User: The target is a Streptomyces transglycosylase-like protein with an SLT domain, possibly just one domain of it: MSFTTKIRRKTVIRSATALAAGVLVAGGLAVQASAGETDGKDNRANAEILDTKCAVPGDYDPAIINTVHDVATQRGVNDKVMLAAFEAGWVESHMNNLNCGDRDSLGVFQQRPSAGWGTPEQILDPVYATNAFLDQAIPNDANDPSMTAGQLAQSVQRSAFPDRYDESEGKAREMIDAAANG

The starting design is a 71-residue minibinder: MPKQFEVLYPFMTPAHRRRLRELDRAYEAWWRRYGGSDSPDPDAQERSHERIDAETDAVFAPVEARYRAAA

Predicted structure:
């Protein structure tokens, strides 16, 4: 157990890590309805929302999704952890290996060197960054198997927008299928 | 605990660790209040997350400086 209290059954799952486990995001008024109900849904990656000078491509990088899929497969993750990794990478960066983001956040998962995620060079290696995400996601899932994939992603990322990960499920599954067949 | 927090943990004082536990509880209360498809107050959600995040950064800044100095 890191700096957090035990996970409670009645509430949304707590991360074992309280702090800067990834991009902590604040921004945008979230007056949006649930996923799939509004055309006004903000599809921008968190990196662009929180750093308006960080231009994020509108769609994924095929090399990045192949790398994330390969690393997760090698780790033997279950379907929920795979889905969480793809939801996190999509929401944070649209699955692009970004050299920008909020504060010192970098890469596919918008990890911060100043929060101990690694050196900039390590974080900008998608293999390293995916393993760093999975190193937290795997035990978090084991600790509370009742979490959805998006709640699992939130438990690692601790973003200001806890609902965005589950809302991206459709896009995440599309990318998983593309990576599995590519 | 994320692997990256394991690297910083030796550089935390007991006071740093105590403050981080308080902030973690504040984050968990924030998630219970605002986590879900219908946020009751999106402006308050953003402001309180920003406040918790800023206070957390303030604890980590001296910890990270100690880590860099030891590297």
């Amino acid at each position: 157990m890191s700096f957090t209290t035990k996970i409670r059954r009645k509430t949304v799952i707590r991360s074992a890590t309280a702090l800067a486990a990834g991009v902590l995001v604040a921004g945008g008024l979230a007056v949006q309805a649930s996923a799939g109900e509004t055309d006004g849904k903000d599809n921008r990656a968190n990196a662009e929302i929180l750093d308006t000078k960080c231009a994020v491509p509108g769609d994924y990088d095929p090399a990045i999704i192949n790398t994330v899929h390969d690393v997760a497969t090698q780790r033997g993750v279950n379907d929920k952890v795979m889905l969480a990794a793809f939801e996190a990478g999509w929401v944070e960066s649209h699955m692009n290996n970004l050299n920008c983001g909020d504060r010192d956040s970098l890469g596919v998962f918008q990890q911060r060197p100043s929060a101990g995620w690694g050196t900039p060079e390590q974080i900008l290696d998608p293999v390293y960054a995916t393993n760093a995400f999975l190193d937290q996601a795997i035990p978090n899932d084991a600790n509370d198997p009742s979490m959805t994939a998006g709640q699992l992603a939130q438990s690692v990322q601790r973003s200001a927008f806890p609902d965005r990960y589950d809302e991206s499920e459709g896009k995440a599954r599309e990318m998983i299928d593309a990576a599995a067949n590519g | 605990m994320p692997k990256q927090f394991e690297v910083l943990y030796p550089f935390m004082t007991p006071a740093h660790r105590r403050r981080l536990r308080e902030l973690d509880r504040a984050y968990e209360a924030w998630w219970r209040r605002y986590g879900g498809s219908d946020s009751p107050d999106p402006d308050a959600q953003e402001r309180s997350h920003e406040r918790i995040d800023a206070e957390t950064d303030a604890v980590f800044a001296p910890v990270e400086a100690r880590y860099r100095a030891a590297a």

How does it sit on the target?

Reply: All structures and binding outcomes here are model predictions, not measurements. The binder has three helices. Y27, W30 and W31 on helix 2 lie against the target around Q154 to P162, and binder D24 forms a salt bridge with target R158. On helix 3, Q45 and H49 hydrogen-bond to the backbone of the target's R158 to A160 loop, while D53 and D57 pair with target arginines. Helix 1 rests against target G116 and W117.

User: What does the replacement E50R, in helix 3, do in the first round?

Reply: It makes the design far less likely to bind, by the model. E50 has no stable target contact, and the variant cannot be placed reliably, so contacts do not explain the drop. The starting design remains the parent, the version each round builds on.

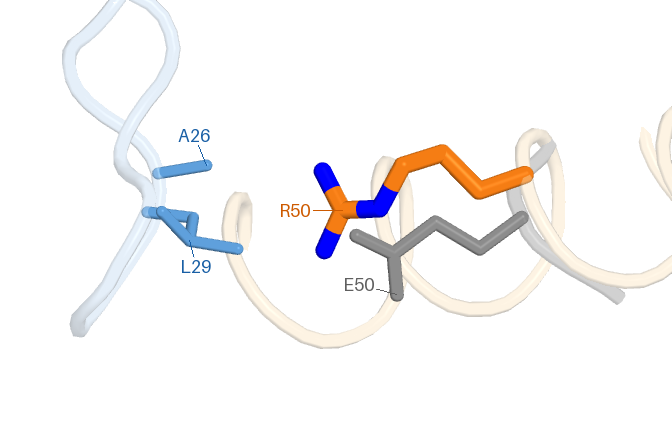
E50R, with the old side chain in gray, the new one in orange, and target A26 and L29 in blue. Here and below, any dashes link polar atoms that lie close in one sampled model; the text goes by what most predictions agree on, which may be fewer bonds.

User: What about H49Y, next door?

Reply: The predicted chance of binding is about the same, and the parent stays. Tyrosine still lies against target S159 and A160 and bonds to the R158 backbone, but lacks histidine's bond to A160. The pose shifts, and binder Q45 also loses its bond to target A160, while binder P2 and Q4 give up some packing.

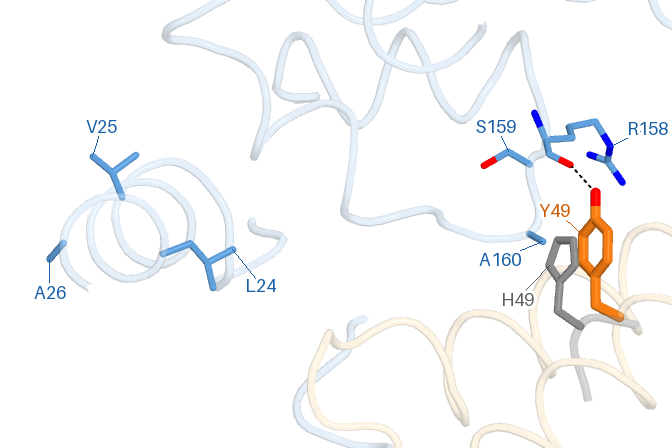
H49Y with target R158, S159 and A160.

User: And W30L together with H49L?

Reply: Binding becomes much less likely, by the model. In the parent, W30 covers target A160 and P162, and H49 bonds to that loop's backbone. The variant has no dependable pose. Leucine offers neither a broad ring nor side-chain hydrogen bonds, so either loss could be responsible.

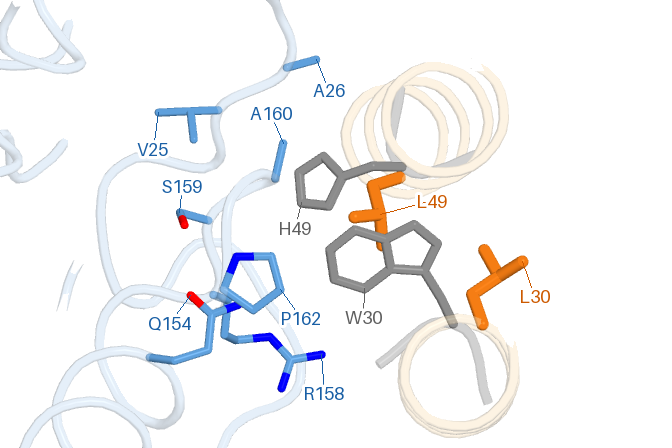
W30L and H49L, overlaid on the parent's pose, with target R158, S159, A160 and P162.

User: How does T56S fare in helix 3?

Reply: The model rates it far less likely to bind. T56 makes no lasting target contact, and the variant's placement is uncertain. Threonine's extra methyl group may support the binder's own packing, though that is an inference.

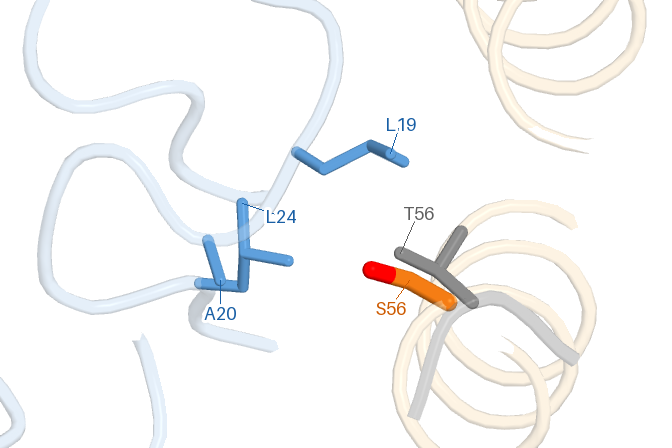
T56S, overlaid on the parent's pose, with target L19, A20 and L24.

User: What happens with E64W, further along that helix?

Reply: This design is far more likely to bind, by the model, and becomes the parent. E64 rests against target S114, whereas tryptophan only grazes S114 and G116 in a shifted pose. Such light contact hardly explains the gain, which may come from how the whole binder settles.

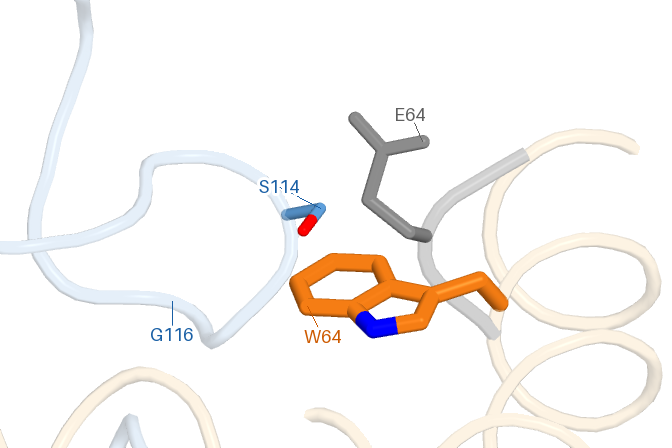
E64W with target S114 and G116.

User: What does E50R do on this parent?

Reply: The predicted likelihood of binding falls sharply. Where glutamate has no steady partner, arginine just brushes target L50 and D102, and the pose moves. It may bring positive charge near the target's arginines without gaining a firm partner in return.

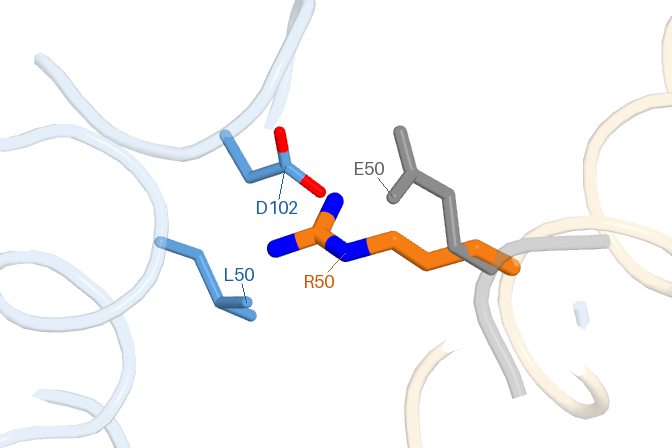
E50R with target L50 and D102.

User: How about D24W in helix 2?

Reply: By the model, it is much less likely to bind. The salt bridge from D24 to target R158 is gone, and no reliable pose emerges. A small acid probably suits that arginine better than a bulky neutral ring.

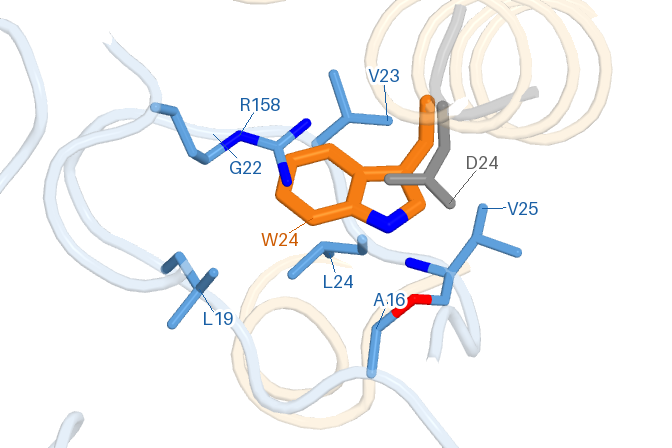
D24W, overlaid on the parent's pose, with target residues including L24, V25 and R158.

User: And E28W in helix 2 with Q45I in helix 3?

Reply: The pair leaves binding far less likely in the prediction. E28 has no regular target contact, while Q45 bonds to the backbone of target A160, which isoleucine's side chain cannot do. With an uncertain pose and two replacements, neither can be singled out.

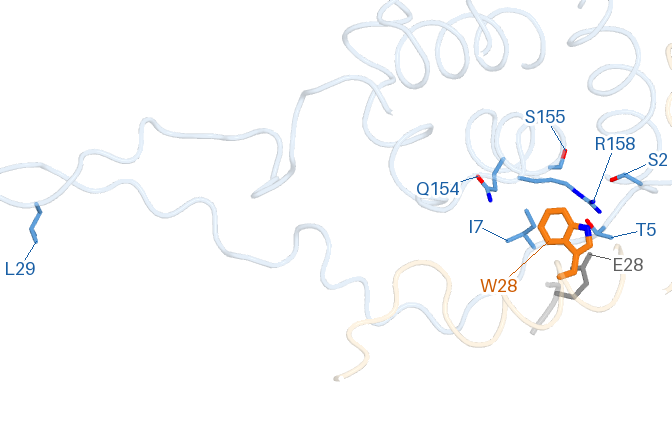
E28W with target residues including Q154, S155 and R158.

User: What about E28L alone?

Reply: That variant is more likely to bind, by the model, and is carried forward. The pose adjusts, and leucine meets target F3, which glutamate does not engage. A hydrophobic side chain plausibly suits that aromatic ring.

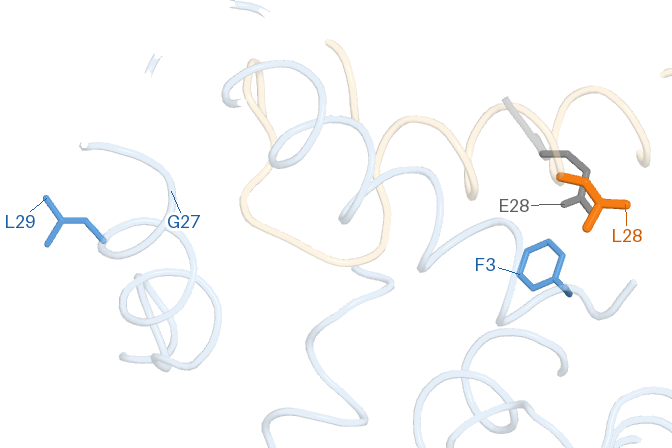
E28L with target F3, G27 and L29.

User: What does D53E do in helix 3?

Reply: It raises the predicted likelihood of binding and joins the parent. Both acids form a salt bridge with target R103, but the pose shifts and binder Q4 leaves target W117. Glutamate's extra reach may let the charges pair more comfortably.

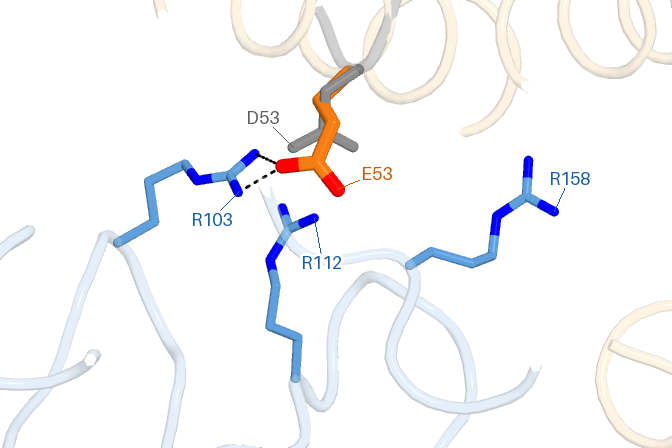
D53E with target R103, R112 and R158.

User: How does a round with Y27W and W30F go?

Reply: The model finds this variant far less likely to bind. In the parent, Y27 bonds to target Q154 and lies along R158, while W30 covers target A160 and P162. The variant has no trustworthy placement, suggesting that aromatic character alone is not enough at one or both positions.

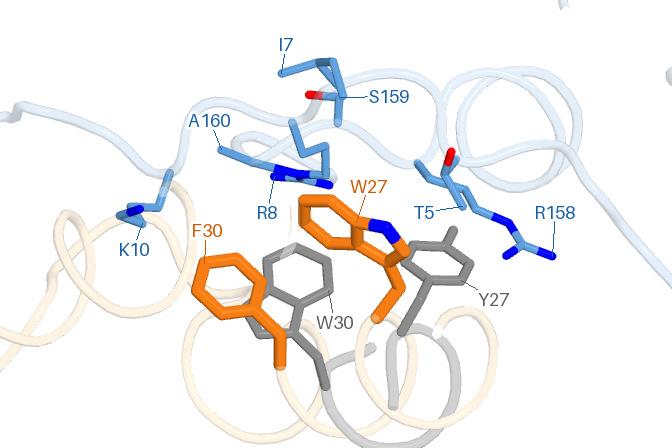
Y27W and W30F with target residues including R158, S159 and A160.

User: And R32M in helix 2 with Q45M?

Reply: Binding is less likely, by the model. In a shifted pose, M32 touches target K6 and makes a backbone hydrogen bond to K10, where this parent's R32 has no steady contact. M45 only skims target A160, losing glutamine's hydrogen bond. That loss may outweigh the gains, but the replacements are not tested separately.

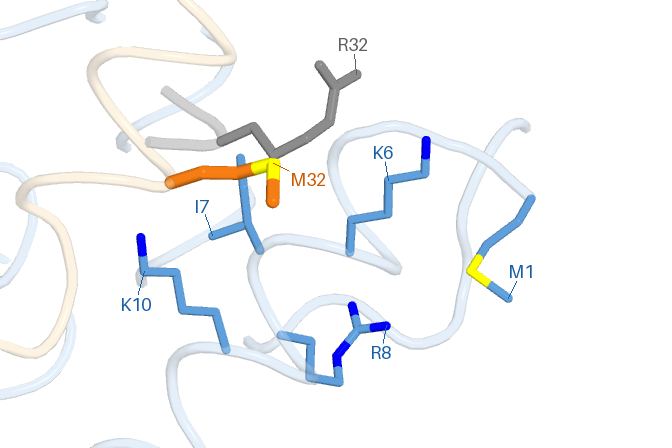
R32M with target K6, I7, R8 and K10.

User: What about P2R, in the opening loop, combined with E50R?

Reply: Together they make binding more likely, by the model, and both enter the parent. The pose shifts, and position 2 trades target Q136 for R158, despite the like charge. R50 now forms a salt bridge with target D102, though close to the positive R103. Binder K3 gains a backbone bond to target Q136, and binder Q4 regains target W117. E50R alone fares badly on earlier parents, so its effect may depend on context, or P2R may offset it.

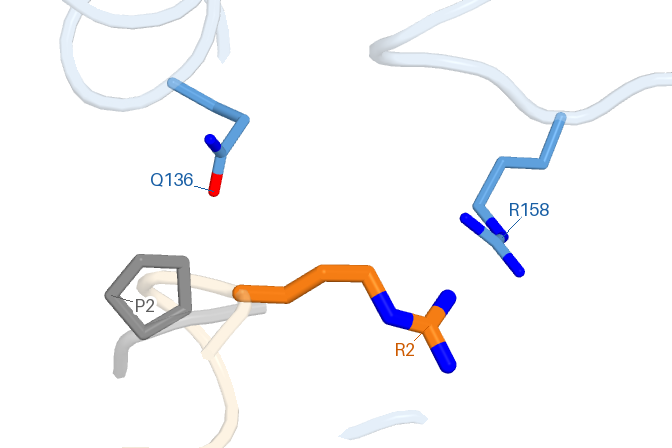
P2R with target Q136 and R158.

User: How do K3P in helix 1 and G36P in the loop after helix 2 fare?

Reply: They lower the predicted chance of binding. P3 still touches target Q136, but loses K3's backbone bond there and its contact with target D135. P36 loses glycine's backbone bond to target D163, and binder Y27 loses its bond to the target's Q154 backbone. Proline's rigidity and missing amide hydrogen could matter at either site.

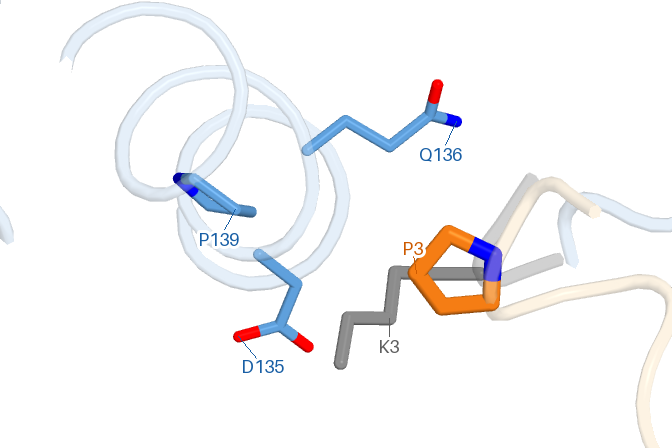
K3P with target D135, Q136 and P139.

User: And Q4N with F5Y in helix 1?

Reply: The model makes this pair more likely to bind, and both are kept. N4 retains target W117 and exchanges packing against G116 for a bond to the A115 backbone. Y5 only brushes target A115 and R158, whereas F5 sits against A115. Elsewhere, binder R2 gains bonds to the target's S155 and V156 backbone and binder F60 meets target A115, while Y27's bond to the target's Q154 backbone goes. The added hydrogen bonds may explain the gain, but neither replacement can take sole credit.

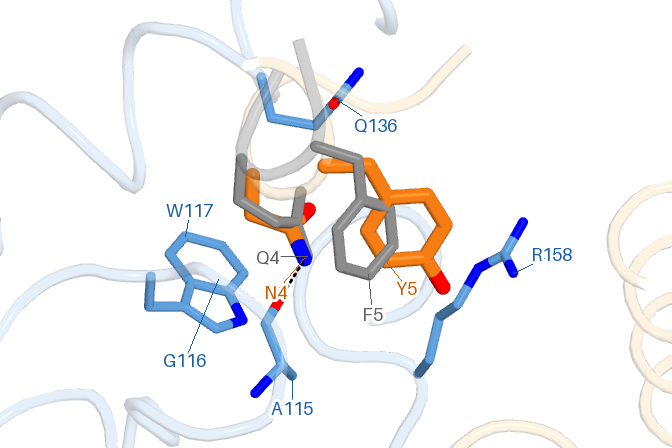
Q4N and F5Y with target A115, G116, W117 and R158.

User: Which design ranks best overall?

Reply: The one carrying P2R, Q4N, F5Y, E28L, E50R, D53E and E64W, which by the model is far more likely to bind than the start and has a confidently predicted interface: MRKNYEVLYPFMTPAHRRRLRELDRAYLAWWRRYGGSDSPDPDAQERSHRRIEAETDAVFAPVWARYRAAA

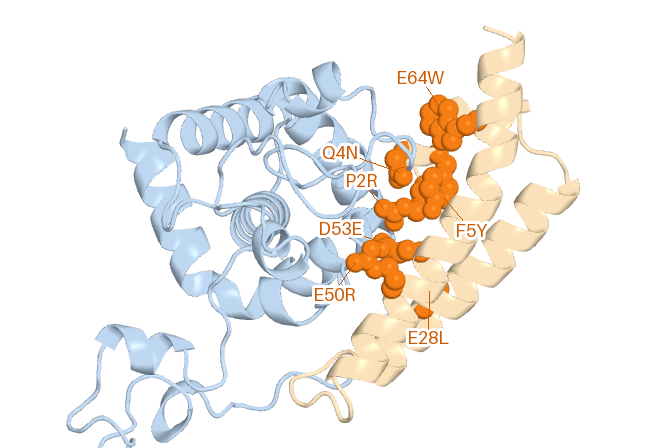
The final complex, with the target in pale blue, the binder in pale orange, and side chains that differ from the start as orange spheres.

User: What does this target want from a binder?

Reply: The predictions favor acids facing its arginines: binder D24 at target R158, E53 at R103, and D57 at R103 and R112. They favor a largely hydrophobic face on helix 2, with Y27, W30 and W31 against the target's Q151 to P162 stretch and L28 against target F3.

Exposed target backbone calls for hydrogen-bonding side chains. Binder Q45 and H49 serve the R158 to A160 loop, N4 serves A115, and R2 serves S155 and V156. Tryptophan is strongly favored at binder position 64, where it ends up against target S114 and bonded to its backbone.

Tyrosine is tolerated at binder position 49, while arginine at 50 is favored only in a design that also carries R2 and pairs it with target D102. The predictions argue against tryptophan at 24 and serine at 56. On the less direct evidence of paired replacements, they also disfavor swapping the rings at 27 and 30, hydrophobic side chains at 45, and proline at 3 and 36.